Engineer: This site mixes aromatic and aliphatic side chains with exposed charges, so how does a binder cover the greasy parts while suiting the polar ones? The target is a DUF3850 domain-containing protein from Bacillota: MKEHSLKLRQPYYADVESGKKTFEIRKADRNYEVGDVLILEEVECANDLSYRFTGRNLLRRIVYITDFMQRAGYVVLGLEPYCDDYNVGSESLTTVDEVTAYDPHVDKV

The starting design is a helical minibinder of 63 residues: GEMEEIRRAFASFLEIIGRLMAAAESDEELAEYLRQAIRREKNELVRRDLGSFLDVVEEEIAQ

A model of the two together, with the target as the first chain:
């Protein structure tokens, strides 16, 4: 199992966080495999191609990969939520019906 | 309901980008086709997915 860090701009990060978006399309310039983990790092929408990481990220597991109908060089990655042992170890966020944390805009800066 | 709407939007999105990727001869052309598709798309979920892909394509062009 490999981990891949990818940048994701704020509007699309929110879509993945909320569950509206369960996939990513990326250049096939890495060896993506089913079972690998994406670390989706939130970045501010920059208008000059510079980006600032907000410090938030999401973990998603690749559950399928397809390039049918795709131009050479892009793949579609089907995703599911991923929770490693550290996230499970802080389960107080998820077990008491106080599940506000799985889509929090807790960025107070 | 909502889950079926999300699945239909995803299927529509895949059909659209499949056509656009088959027609485009470069990433610059693909980005222009995506912009046109975004302007015409009535489904908000499909439009957001097209925007996300346009962002990826534009980043590839800038590299």
């Amino acid at each position: 199992m490999k981990e891949h860090s990818l940048k994701l701009r704020q509007p699309y990060y929110a879509d993945v966080e909320s569950g509206k978006k369960t996939f990513e399309i990326r250049k096939a310039d890495r060896n993506y495999e089913v079972g690998d983990v994406l670390i989706l790092e939130e970045v501010e929408c920059a208008n000059d191609l510079s980006y600032r990481f907000t410090g938030r990220n999401l973990l998603r597991r690749i559950v399928y990969i397809t390039d049918f109908m795709q131009r050479a060089g892009y793949v579609v990655l089907g995703l599911e939520p991923y929770c490693d042992d550290y996230n499970v170890g802080s389960e107080s966020l998820t077990t008491v019906d106080e599940v506000t944390a799985y889509d929090p805009h807790v960025d107070k800066v | 309901g909502e889950m079926e709407e999300i699945r239909r939007a995803f299927a529509s999105f895949l059909e659209i980008i499949g056509r656009l990727m088959a027609a485009a001869e470069s990433d610059e052309e693909l980005a222009e086709y995506l912009r046109q598709a975004i302007r015409r798309e009535k489904n908000e979920l499909v439009r957001r997915d097209l925007g996300s892909f346009l962002d990826v394509v534009e980043e590839e062009i800038a590299q």

Analyst: Its helices 1 and 3 supply most of the contacts. The structures are models, so every effect on binding is a prediction.

Engineer: Take E60M, in binder helix 3. E60 rests against the target's K27, near the like charge of D29.

Analyst: That is expected to hurt, and the binder has no reliable placement. Any relief from repulsion may matter less than losing an acid beside K27.

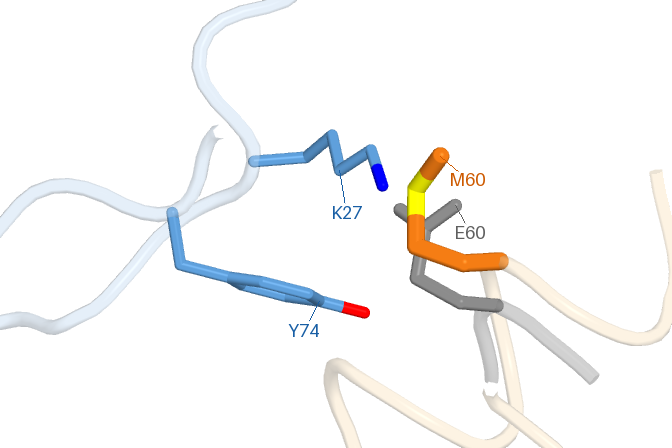
E60M with target K27 and Y74, showing the old side chain in gray, the new in orange and the target in blue. Here and below, any dashes link polar atoms that lie close in one sampled model; some don't hold up in repeat predictions, and the text doesn't count them.

Engineer: What about E5A+E15R, in helix 1? Neither glutamate keeps contact with the target.

Analyst: No change is expected. The replacements also stay clear of it, which probably explains the indifference.

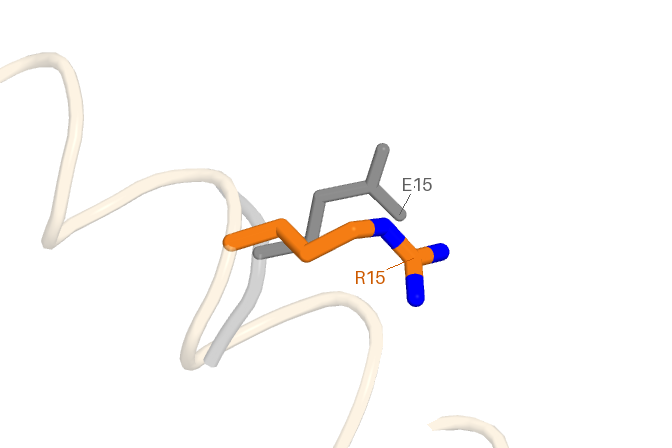
E15R, with no target residue near enough to draw.

Engineer: And E15R alone, at that same noncontacting position?

Analyst: It is expected to make little difference. R15 finds no partner. Elsewhere, binder M21 leaves target Y74, and binder R48 shifts from the target's P11 backbone toward D15 and K20.

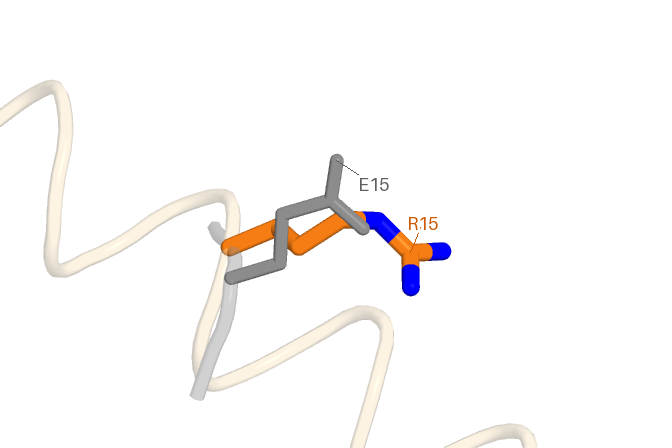
E15R alone, with no target residue in drawing range.

Engineer: Consider F10Y+F13L, in helix 1. Both rings lie against the target's F23, and F13 also meets I25.

Analyst: The pair is expected to help greatly and becomes the best design so far. Y10 keeps F23, reaches P104 and hydrogen-bonds to Y64 on the target. L13 keeps just F23, while binder M21 gains target A72. The added hydroxyl or a better fit from the smaller leucine could be responsible, but their effects aren't separated.

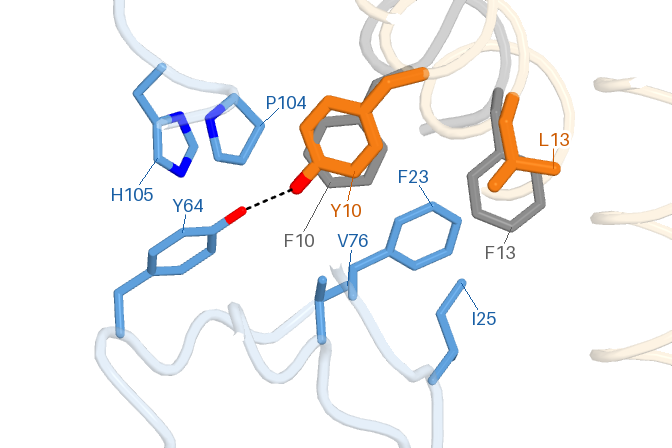
F10Y+F13L with target F23, I25, Y64, V76, P104 and H105.

Engineer: On that design, what does D49Y do? D49, in helix 3, touches the target's F23 and sits near its acidic D15.

Analyst: This edit is expected to help, and it carries forward with F10Y+F13L. Y49 lies against the target's K20, K21 and F23 and hydrogen-bonds to the K20 backbone. It likely removes repulsion while giving the phenyl ring and the lysines' hydrocarbon stems a better partner.

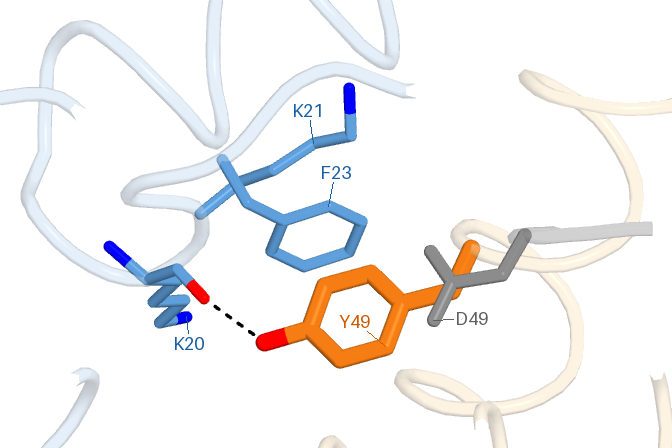
D49Y with target K20, K21 and F23.

Engineer: How about R7T? In helix 1, R7 only grazes the target's E98 and V99.

Analyst: Binding is expected to stay much the same. T7 has no lasting contact, so the arginine probably contributes little.

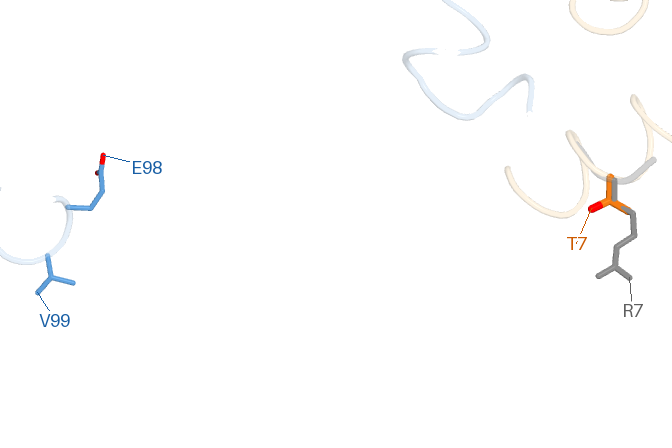
R7T with target E98 and V99.

Engineer: Take L14E+D55N. L14 in helix 1 leans on the target's P104, and D55 in helix 3 forms a salt bridge with its R9.

Analyst: Together they are expected to hurt badly. E14 sits against target F68, N55 trades the salt bridge for a hydrogen bond to R9, and binder R48 and V56 lose target Y12 and Y74, respectively. Putting charge in a greasy spot or giving up the ion pair could each be costly.

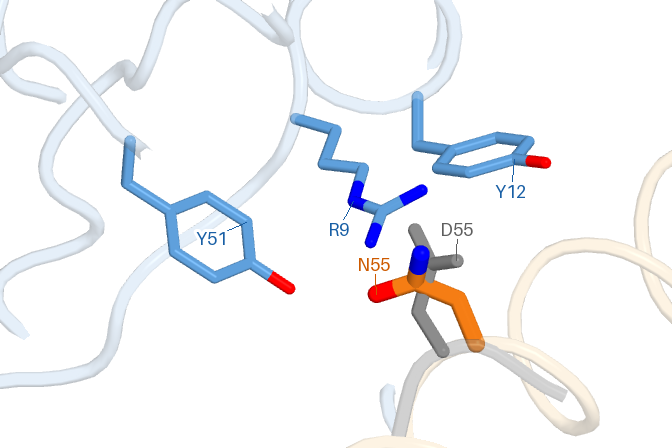
D55N with target R9, Y12 and Y51.

Engineer: What of Y10F+E15R? Y10 now contacts the target's F23 and Y102 and hydrogen-bonds to Y64, while E15 touches nothing.

Analyst: The expected effect is about neutral. F10 meets target F23 and V76, and R15 remains free. The bond to Y64 therefore looks dispensable, hinting that F13L matters in the earlier gain.

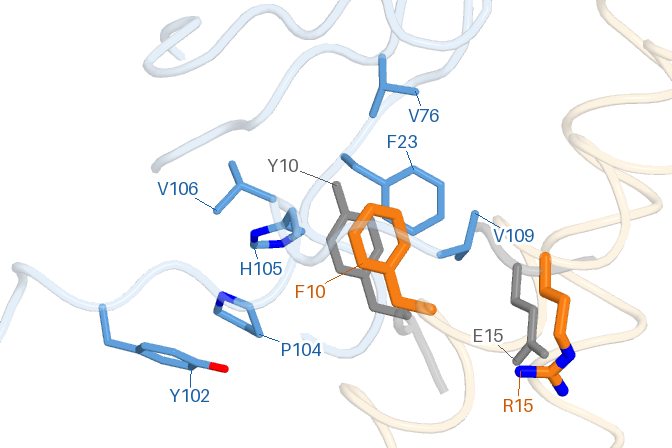
Y10F+E15R with target F23, V76, Y102, P104, H105, V106 and V109.

Engineer: And L45E? L45, in helix 3, just brushes the target's D15 and K20.

Analyst: It is expected to hurt severely, leaving the binding arrangement uncertain. Such light contacts don't explain that. An acid near D15 may be repelled, or leucine may support the binder's own fold.

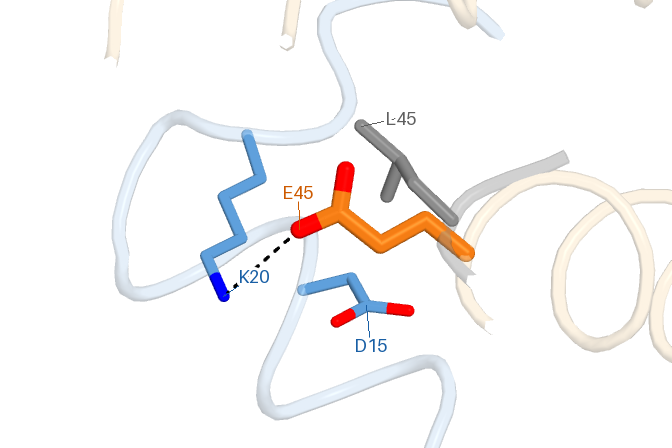
L45E with target D15 and K20.

Engineer: Consider M3Q+E60R. M3 in helix 1 touches the target's V99, and E60 lies by its K27 and D29.

Analyst: This design is expected to hurt a great deal, and no dependable pose emerges. Arginine beside K27 is a plausible cause, consistent with E60M, though M3Q may contribute.

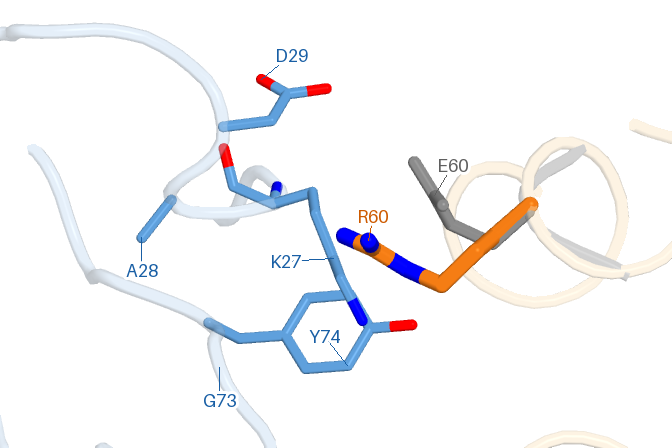
E60R, with the variant laid onto the earlier design's pose, beside target K27, A28, D29, G73 and Y74.

Engineer: What about L14V+D27E? L14 meets the target's P104. D27, in helix 2, pairs with target K27 and hydrogen-bonds to Y74.

Analyst: They are expected neither to help nor to hurt. V14 touches target F68, E27 keeps the aspartate's interactions, and binder F53 gains target M69. Each edit preserves its chemical class, which likely suffices.

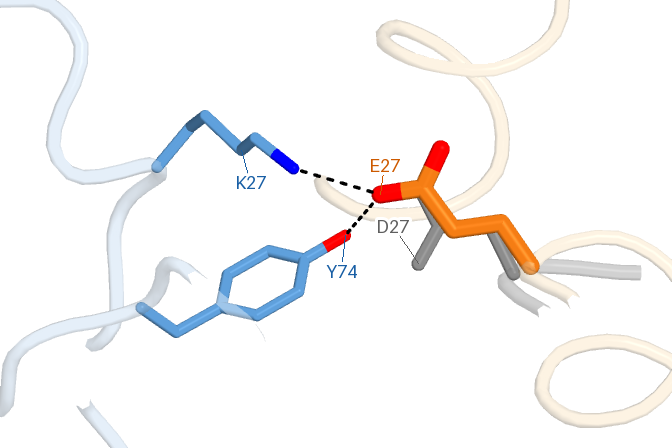
D27E with target K27 and Y74.

Engineer: Take Y10F+V56A. Y10 engages the target's F23, Y102 and Y64, while V56 in helix 3 rests on R26 and Y74.

Analyst: Little change is expected. F10 retains target F23, and A56 only skims I25 and R26. A new salt bridge from binder E59 to target R26 may offset the lost packing.

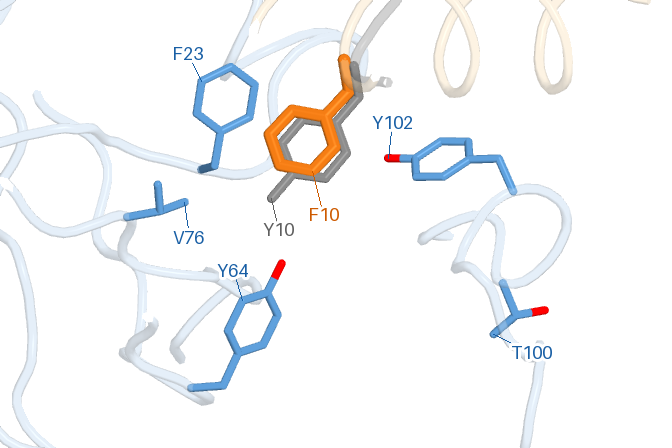
Y10F with target F23, Y64, V76, T100 and Y102.

Engineer: And Y10I+A22Y, in helix 1? Y10 has those same partners, and A22 has none.

Analyst: The design is expected to hold level. I10 still touches target F23, and Y22 makes no stable contact. Hydrophobic bulk at position 10 seems sufficient, even without a ring.

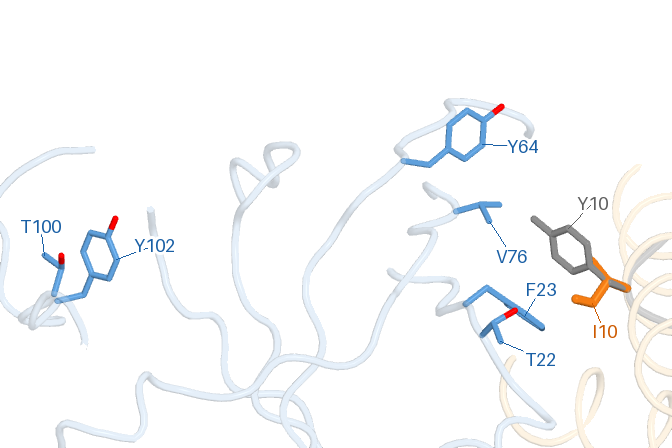
Y10I with target T22, F23, Y64, V76, T100 and Y102.

Engineer: How does R48N fare? R48, in helix 3, lies on the target's Y12 and D15 and forms a salt bridge with D15, near the positive K20.

Analyst: No real shift is expected. N48 keeps Y12 and hydrogen-bonds to D15. Escaping repulsion from K20 may balance the lost ion pair.

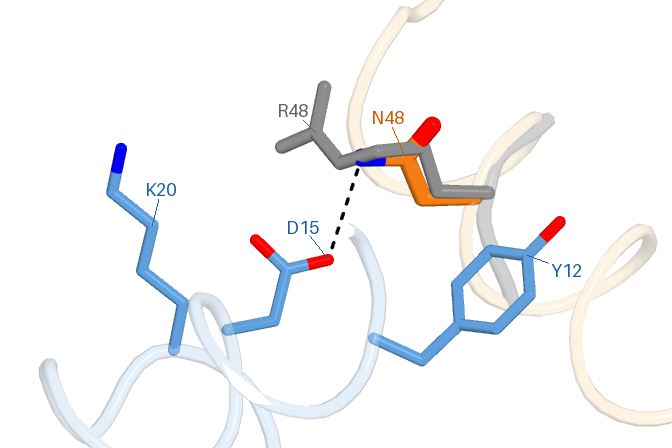
R48N with target Y12, D15 and K20.

Engineer: What about R48F+Y49R? R48 has the contacts just described, and Y49 covers the target's K20, K21 and F23.

Analyst: That combination is expected to hurt heavily, with no trustworthy placement. Phenylalanine cannot hydrogen-bond to D15, and arginine would bring positive charge to the lysines. Either could be the cause.

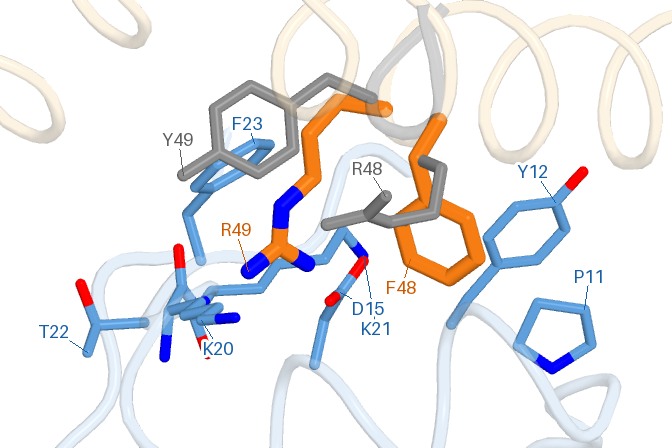
R48F+Y49R, with the variant laid onto the earlier design's pose, beside target P11, Y12, D15, K20, K21, T22 and F23.

Engineer: Consider R7E, reversing the charge that grazes the target's E98 and V99.

Analyst: It is expected to leave binding about where it is. E7 touches target Y102, and charge seems unimportant here.

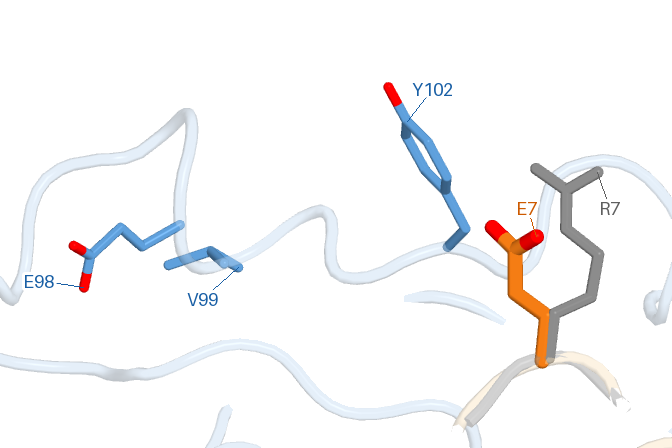
R7E with target E98, V99 and Y102.

Engineer: And M3L, where methionine meets the target's V99?

Analyst: The expected result is essentially unchanged. L3 loses that contact, suggesting it is peripheral.

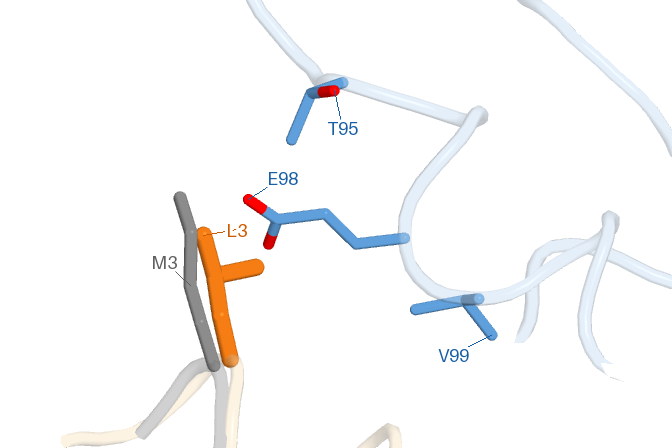
M3L with target T95, E98 and V99.

Engineer: Take R7K+L45N. R7 lightly touches the target's E98 and V99, and L45 its D15 and K20.

Analyst: These edits are expected to hurt sharply. Neither replacement holds a contact, and binder V56 loses target Y74. Since position 7 tolerates other edits and L45E fares poorly, L45N is the likelier cause. Both polar replacements of L45 might disturb the binder's own packing, though the contacts can't establish that.

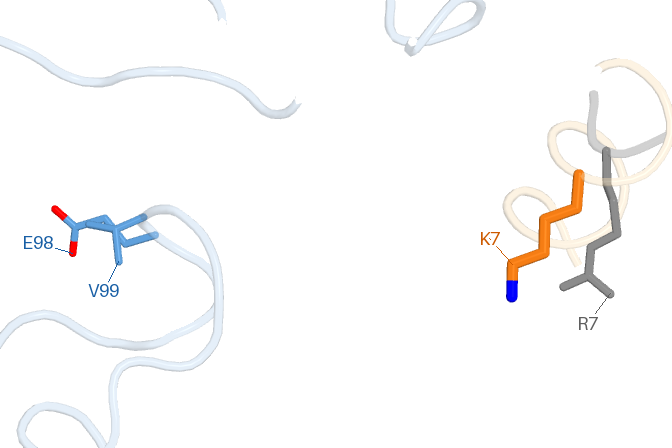
R7K with target E98 and V99.

Engineer: Which design comes out best overall?

Analyst: The one carrying F10Y+F13L+D49Y, predicted to bind far better than the start, with a confidently modeled interface: GEMEEIRRAYASLLEIIGRLMAAAESDEELAEYLRQAIRREKNELVRRYLGSFLDVVEEEIAQ

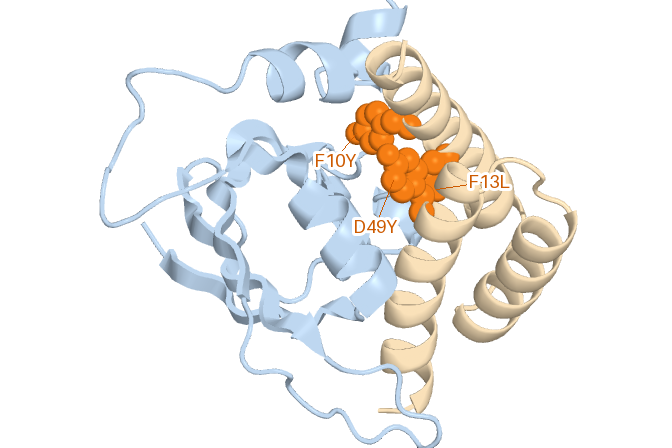
The final complex, with the target pale blue, the binder pale orange and the changed side chains as orange spheres.

Engineer: So what does this target want from a binder?

Analyst: The predictions favor hydrophobic cover for the target's F23: tyrosine, phenylalanine or isoleucine at binder position 10, leucine at 13, and tyrosine at 49, which also reaches K20 and K21. Binder M21, F53 and V57 pack around target Y74, though no edit tests them.

Around that core, they favor acids at binder positions 27 and 60 beside target K27, and a hydrogen-bond donor at 48 for D15. They also favor keeping D55 opposite target R9 and an aliphatic residue at 14, although the evidence there comes from paired edits. Positions 7 and 15 look permissive.

The edits to avoid, on these predictions, are those that remove the acid at 60 or make L45 polar and, less certainly, those that put an acid at 14, phenylalanine at 48 or arginine at 49.